Target, a T9SS type A sorting domain-containing protein from a candidate division KSB1 bacterium (possibly one domain of it): MELQVKVTSNGQIVYDTHYVEEGFNKASAPVAEESSSLPEVFSLSQNYPNPFNRSAQSSQQNLATSIRFGLPEATQVQLVIFDLMGREVQRLADQPMTAGYHEMTWDGKDQAGRLAPAGVYFYQIIAGDFREWKKLAVVR

Starting design, a 65-residue minibinder: QSFSEALERAEDKAQLAILRAELAAIKREFAENPIADEGPYSAEFRRMVIEGLEELIEYYERRLA

Here is the predicted structure of the unmutated complex.
Amino acid sequence: MELQVKVTSNGQIVYDTHYVEEGFNKASAPVAEESSSLPEVFSLSQNYPNPFNRSAQSSQQNLATSIRFGLPEATQVQLVIFDLMGREVQRLADQPMTAGYHEMTWDGKDQAGRLAPAGVYFYQIIAGDFREWKKLAVVR
Amino acid sequence: QSFSEALERAEDKAQLAILRAELAAIKREFAENPIADEGPYSAEFRRMVIEGLEELIEYYERRLA
């Protein structure tokens, strides 16, 4: 049995494959009450994995790092990776997005397709009036 | 110490040297270029850059310890 976490545009978990105790999901209805509620606030999560390990020598090399965010309402979203000088490295989103929980990934490449060097980076979300940023580390 | 371990250690030393040079350079740049608009975001950004570099330097220092 695989454990999965699913994210939907309505903040509703699409499916809980985690546990079926009597052959049903007992909260069977992730009846829309809790699951149908949208995120209550705008949010930006810490990327995972962090540090983002791009080492060719590591058996644990990460191919991508995930950035998750929540939108309580449909919003135009910009999600951008910057270097420590404030220069844009990659733009992960620049589009309207529906209310719900979202996930974007970064493969560690700049807009020219080159691998970003090891170092400190920042990602910023702009979603309406909500602005938040966090730092991420690339290691090799 | 195996060849693979020696290579990884050499790469870590190289990364550490690069990060230390970057920290020194960015500190120098911040000292030479005061924040033109003394907004909280500008000061906070500079603080986060320094903090991020220091944390990453510590990561490599631990690996080499």

The site is a largely hydrophobic surface built from the target's strand residues Gly119, Val120, Phe122, Trp133, Lys135, Ala137 and Val139, with Pro51, Asp83, Leu84, Met85, Gly86, Ala118 and Arg140 in loops. The binder meets it mainly through helix 2. At the start, binder Phe45, Met48, Val49, Leu53, Leu56 and Tyr59 lie against the site, while Glu51 and Glu55 form salt bridges with target Lys135. All structures and binding changes here are computed predictions, not measurements.

## Mutant 1: M48F

Status of M48F: predicted affinity diminished versus the starting design. Binder Met48, on helix 2, rests against target Phe122, Trp133, Lys134 and Lys135. With phenylalanine there, the binder cannot be placed reliably. A rigid ring probably fits poorly where methionine can bend around its neighbours. The starting design remains the running best.

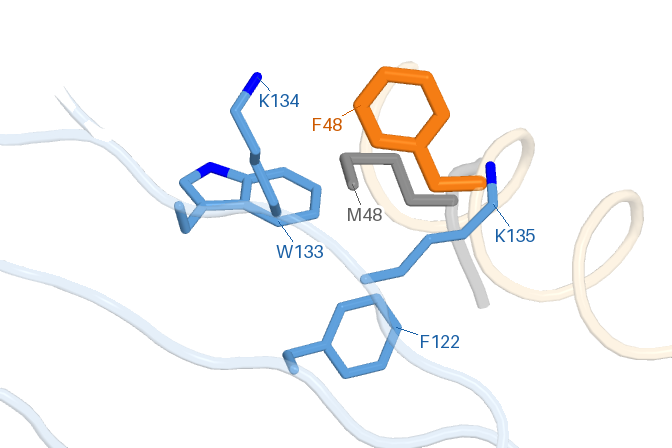
M48F beside target Phe122, Trp133, Lys134 and Lys135, with the old side chain gray, the new one orange and target residues blue. In every panel, a dashed line is a polar contact in that particular model; the description keeps to bonds found in a majority of the models.

## Mutant 2: E29R/G52A

Put simply, E29R/G52A is predicted to make this binder stick to the target far more tightly. Position 29, on helix 1, only grazes target Met85 before and after. On helix 2, Gly52 hardly reaches target Val120 and Lys135, whereas Ala52 nestles against both and against Phe122. The added methyl plausibly fills a small hollow and steadies the helix, although the two mutations are not tested apart. Both carry forward.

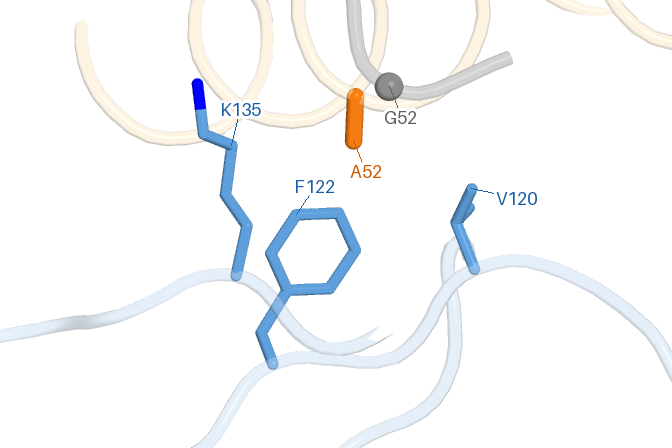
G52A with target Val120, Phe122 and Lys135.

## Mutant 3: M48L

Against the target, M48L makes for a better predicted binder. In the running best, Met48 contacts target Phe122 and Trp133; Leu48 keeps both and also reaches Lys135. Leucine is hydrophobic, favors helices and is smaller than phenylalanine, which may explain why it suits this spot. M48L joins the running best.

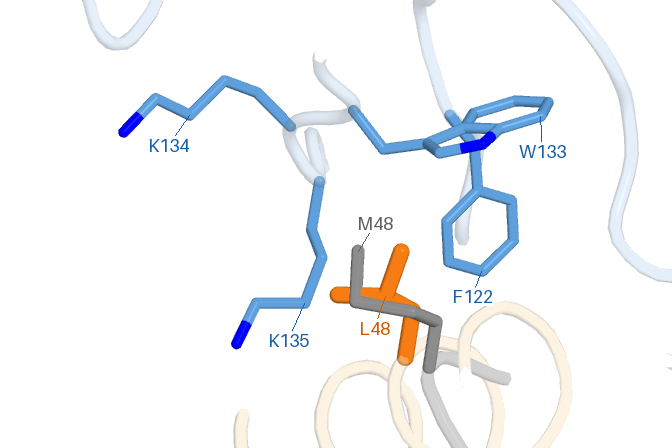
M48L with target Phe122, Trp133, Lys134 and Lys135.

## Mutant 4: S4R

In summary, S4R moves predicted binding in no clear direction. Binder Ser4, early in helix 1, has no consistent partner, and the longer arginine merely brushes target Gln57. So glancing a contact probably adds little. The mutation is not kept.

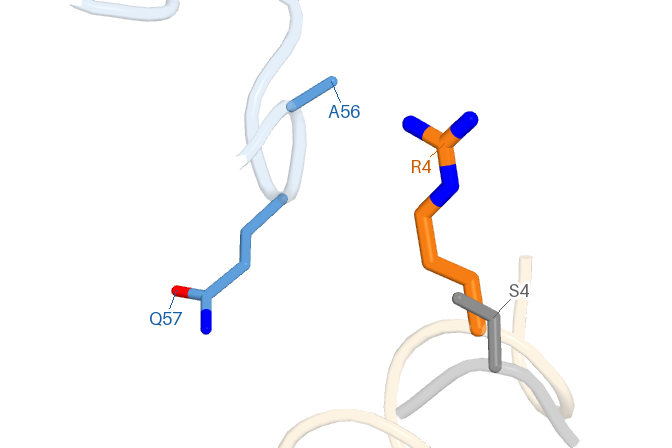
S4R near target Ala56 and Gln57.

## Mutant 5: F45W/Y59S

It would seem that F45W/Y59S leaves modelled affinity far lower. At one end of helix 2, Phe45 sits against target Leu84, Gly86, Phe122 and Trp133; toward the other, Tyr59 covers target Pro51 and Val139. The mutant has no dependable binding position. Tryptophan may crowd the first patch and serine may leave the second bare, but their effects cannot be separated. Both are dropped.

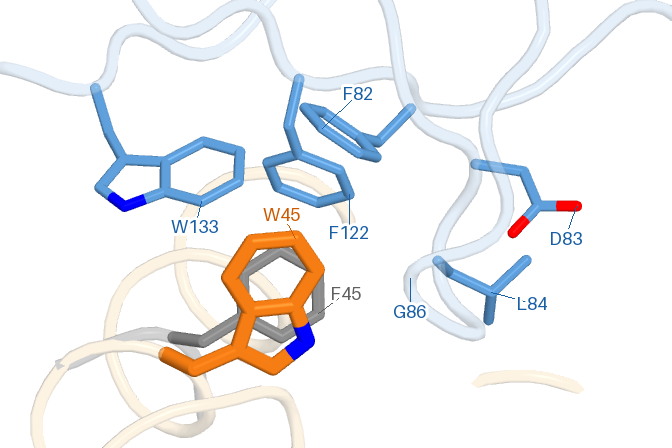
F45W, laid onto the earlier design's pose, with target Phe82, Asp83, Leu84, Gly86, Phe122 and Trp133.

## Mutant 6: A52I

Under A52I, computed affinity goes down sharply. Binder Ala52 fits among target Val120, Phe122 and Lys135, and with isoleucine no convincing complex emerges. The hollow seems to have room for a methyl group, while a larger, branched side chain may hold the helix away from the strands. Ala52 stays.

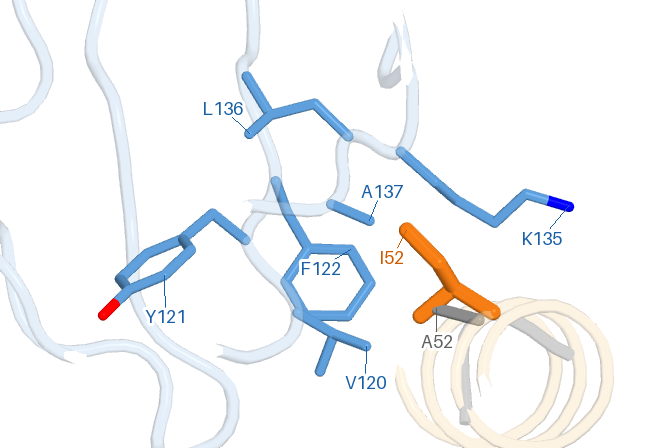
A52I, laid onto the earlier design's pose, with target Val120, Tyr121, Phe122, Lys135, Leu136 and Ala137.

## Mutant 7: E51P

Status of E51P: predicted affinity greatly diminished versus the running best. Binder Glu51 forms a salt bridge with target Lys135, and the mutant's placement is uncertain. Proline removes the charge and also lacks the backbone hydrogen that a helix needs, so either loss could be responsible. Glu51 is retained.

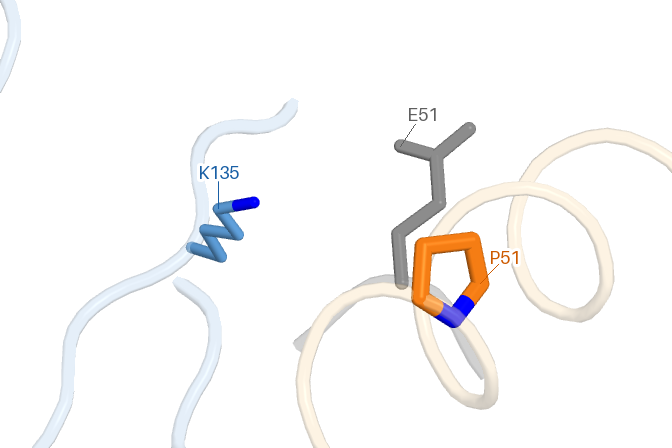
E51P beside target Lys135.

## Mutant 8: R29D

Put simply, with R29D this binder is expected to stick about as before. Binder Arg29 now leans on target Met85; aspartate loses that contact, while binder Glu44 gains one with target Trp133. Tolerance of a charge reversal suggests that arginine is dispensable here, and hints that G52A drove the earlier gain. The running best keeps Arg29.

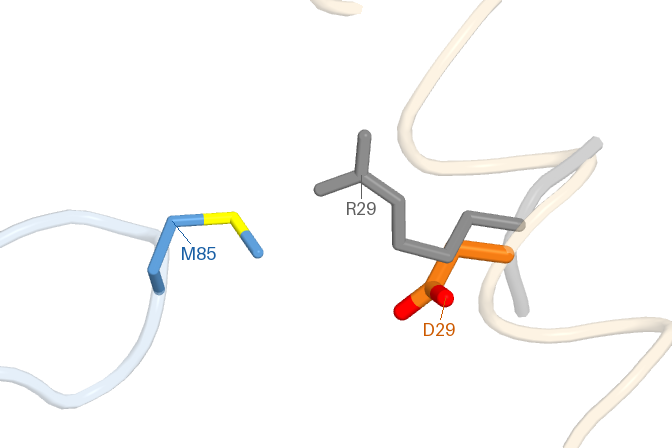
R29D near target Met85.

## Mutant 9: R29Q/L53I

Against the target, R29Q/L53I makes for a much worse predicted binder. Gln29 only skims target Met85, where arginine lay closer, and binder position 53 contacts target Val120 with either side chain. These contacts do not explain so large a drop. Since position 29 tolerates aspartate, suspicion falls on isoleucine, whose branch next to the backbone may sit awkwardly in helix 2. Neither mutation is kept.

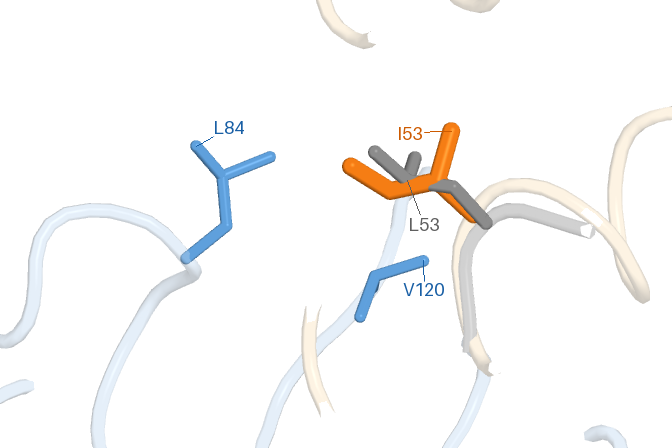
L53I with target Leu84 and Val120.

## Mutant 10: E11K

For E11K, the summary is no real shift in computed binding. Neither glutamate nor lysine at this helix 1 position makes a lasting contact with the target, which probably explains why reversing the charge matters so little. The running best is unchanged.

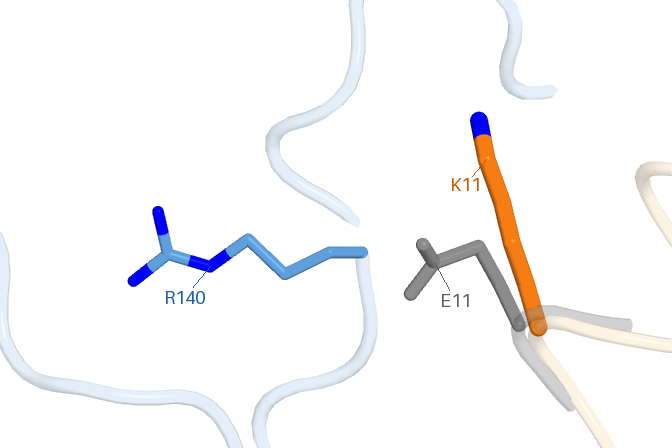
E11K with target Arg140.

## Mutant 11: L48F

It would seem that L48F leaves predicted affinity much lower. Binder Leu48 lies against target Phe122, Trp133 and Lys135, and phenylalanine again yields no trustworthy arrangement. The ring has now fared poorly in two backgrounds, which suggests that shape matters more here than pairing with the target's aromatics. Leu48 stays.

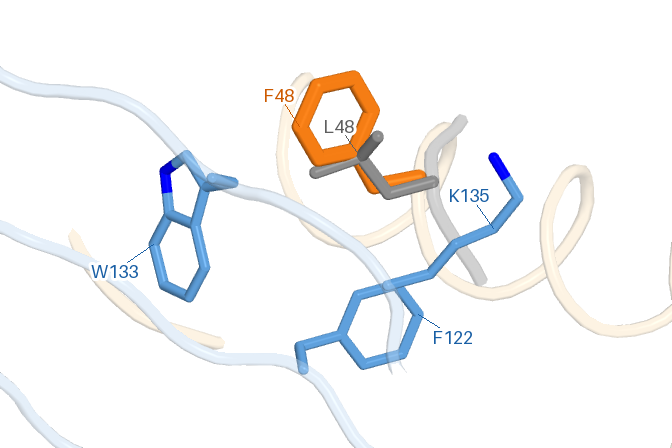
L48F with target Phe122, Trp133 and Lys135.

## Mutant 12: Q15L

Under Q15L, modelled affinity goes down. This helix 1 position grazes target Ala118 either way, so the local contact offers no explanation. Elsewhere, binder Tyr60 and Arg63 gain hydrogen bonds to the backbone of target Arg140, while binder Arg29, Phe45 and Leu56 lose contact with target Met85, Gly86 and Ala137, respectively. The lost packing may outweigh the new bonds. Q15L is set aside.

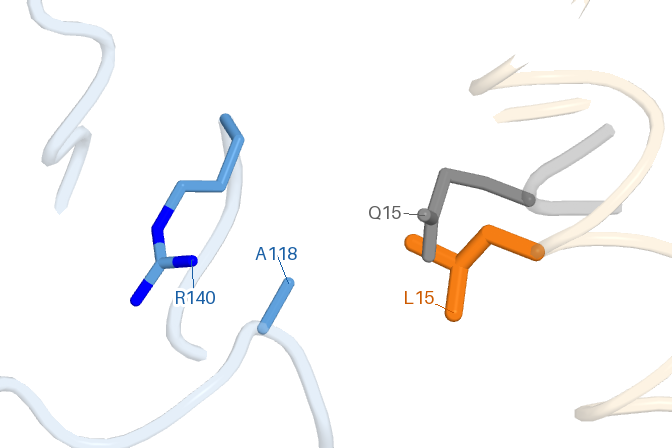
Q15L near target Ala118 and Arg140.

## Mutant 13: E11R/E55Q

Status of E11R/E55Q: predicted affinity far below that of the running best. Binder Glu11 has no regular partner, whereas Glu55 pairs with target Lys135, and the mutant cannot be positioned with confidence. Because position 11 already tolerates a positive charge, the likelier cause is neutral Gln55, which cannot form the salt bridge. Neither mutation carries forward.

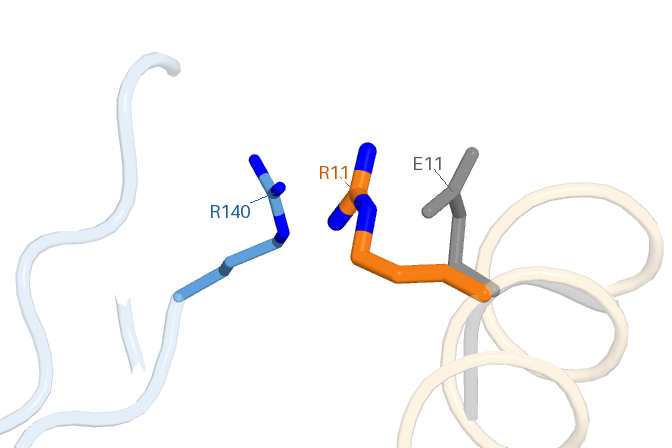
E11R, laid onto the earlier design's pose, with target Arg140.

## Mutant 14: F45S

Put simply, F45S is predicted to make this binder stick far less tightly. Serine keeps none of the ring's contacts with target Leu84, Gly86, Phe122 and Trp133. The binder shifts, and its Leu48 leaves target Phe122, Trp133 and Lys135. New contacts from binder Pro40, Leu53 and Tyr60, to target Trp133, Leu84 and the Arg140 backbone respectively, do not compensate. Phe45 appears to anchor this end of the helix, and it stays.

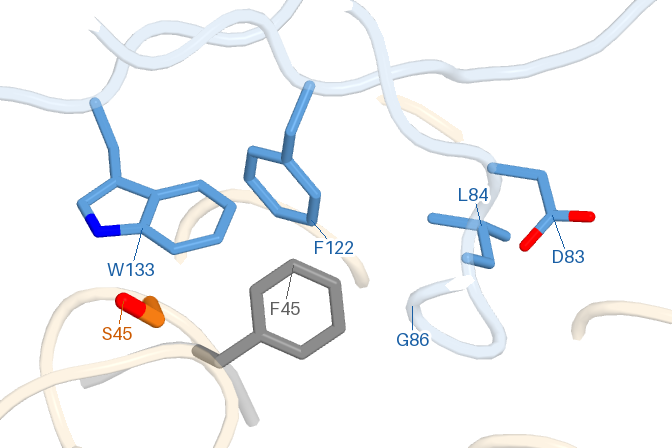
F45S with target Asp83, Leu84, Gly86, Phe122 and Trp133.

## Mutant 15: E44K/E51A

Against the target, E44K/E51A makes for a far poorer binder in the prediction. Binder Glu44 only brushes target Trp133, while Glu51 pairs with target Lys135; the mutant has no well-defined placement. Alanine suits a helix, so this result points toward the lost salt bridge more directly than proline did, though Lys44 may share the blame. Both are discarded.

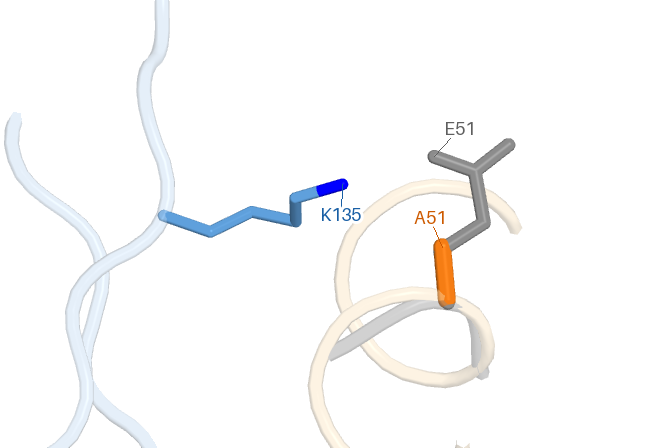
E51A, laid onto the earlier design's pose, beside target Lys135.

## Mutant 16: E55Y

In summary, E55Y sends computed binding steeply downward. Tyrosine replaces a binder carboxylate that pairs with target Lys135, and no reliable complex results. Bulk may contribute, but together with the Gln55 mutant this suggests a need for negative charge at position 55. The running best keeps Glu55.

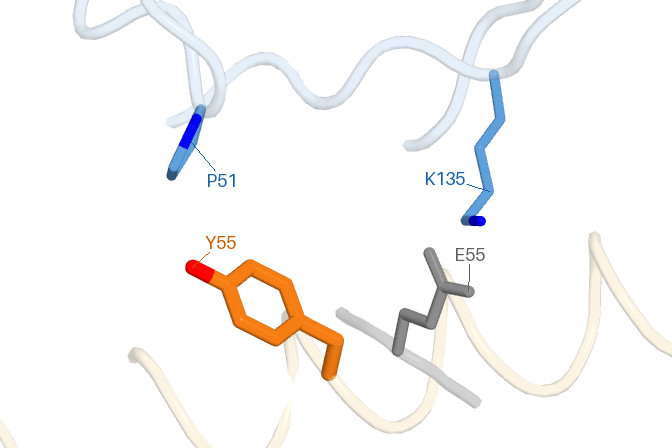
E55Y with target Pro51 and Lys135.

## Mutant 17: V49M

It would seem that V49M leaves expected affinity far lower. Methionine still reaches target Leu84 and Phe122, as valine does, but the binder moves. Its Arg29, Phe45 and Leu48 lose contact with target Met85, Gly86 and Trp133, respectively. The longer side chain probably makes room for itself at its neighbours' expense. Val49 stays.

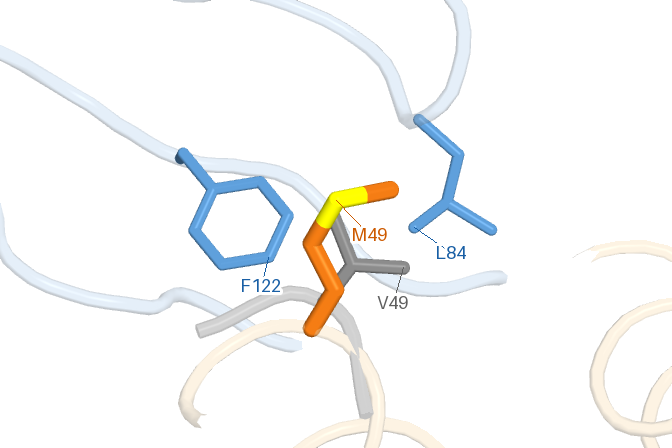
V49M with target Leu84 and Phe122.

## Mutant 18: Y59Q/Y60R

Under Y59Q/Y60R, predicted affinity falls a long way. Both binder tyrosines rest on target Val139, and Tyr59 also on target Pro51; neither replacement holds a contact. The binder shifts, its Pro40 meeting target Phe82 and its Glu44 meeting Trp133. Meanwhile binder Leu48 and Glu51 part from target Lys135, and Ala52 from Val120. One or both rings probably secure this end of helix 2, and both are retained.

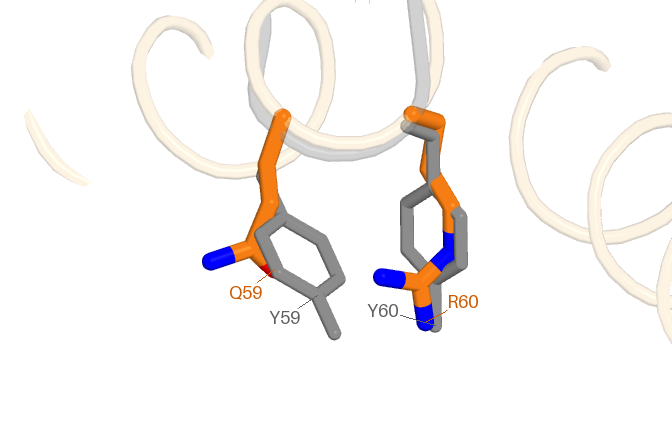
Y59Q/Y60R, with the old binder laid onto the new pose and no target residue close enough to draw.

## Mutant 19: F30Y

Status of F30Y: predicted affinity improved over the running best. Binder Phe30, on helix 1, has no persistent target contact, and tyrosine just reaches target Leu84. That faint contact hardly explains the gain; the added hydroxyl may suit a partly exposed position at the rim. F30Y is carried forward.

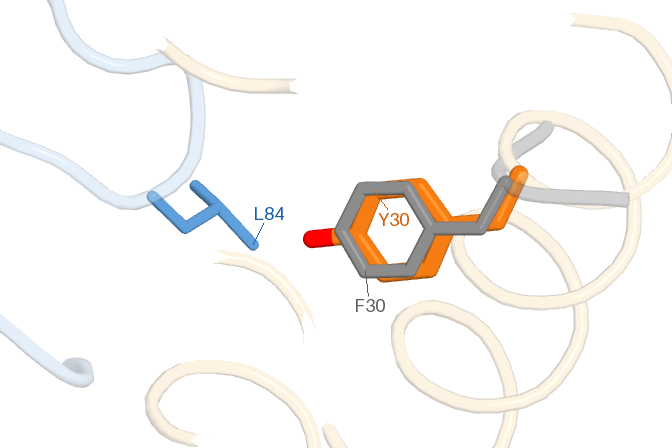
F30Y near target Leu84.

## The resulting design

The overall best is E29R/F30Y/M48L/G52A, which has a confidently modelled interface and is predicted to bind far better than the start.

Its sequence: QSFSEALERAEDKAQLAILRAELAAIKRRYAENPIADEGPYSAEFRRLVIEALEELIEYYERRLA

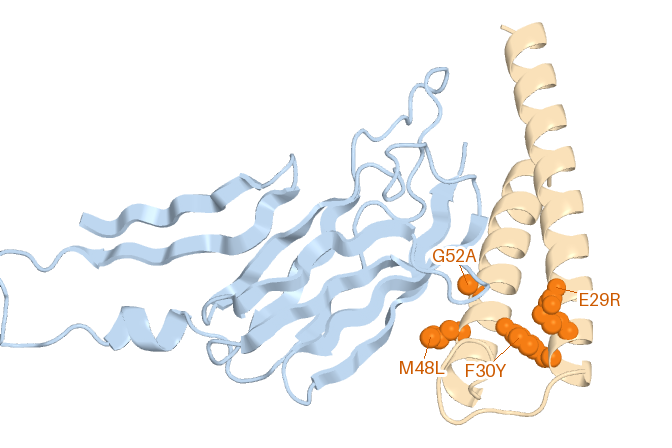
The whole final complex, with the target pale blue, the binder pale orange and side chains that differ from the start as orange spheres.

## What this target wants

The predictions favor a helix with a closely fitted hydrophobic face and aromatic residues at both ends. Binder Phe45 covers the target patch around Leu84, Phe122 and Trp133, while Tyr59 and Tyr60 cover target Val139. Between them, modest aliphatic side chains do best: leucine at 48, valine at 49 and alanine at 52, all against target Phe122. Binder Leu53 and the unmutated Leu56 complete the face over target Val120, and glutamates at 51 and 55 pair with target Lys135. On helix 1, tyrosine is favored over phenylalanine at 30 and glutamine over leucine at 15, while single charge changes at 4, 11 and 29 make little difference.

The predictions disfavor extra bulk in the middle of the binder's face (Phe48, Met49, Ile52), polar replacements for the aromatic ends, proline at 51, and loss of either glutamate facing target Lys135. Binder Trp45 and Ile53 also look unfavorable, though each appears only alongside another mutation.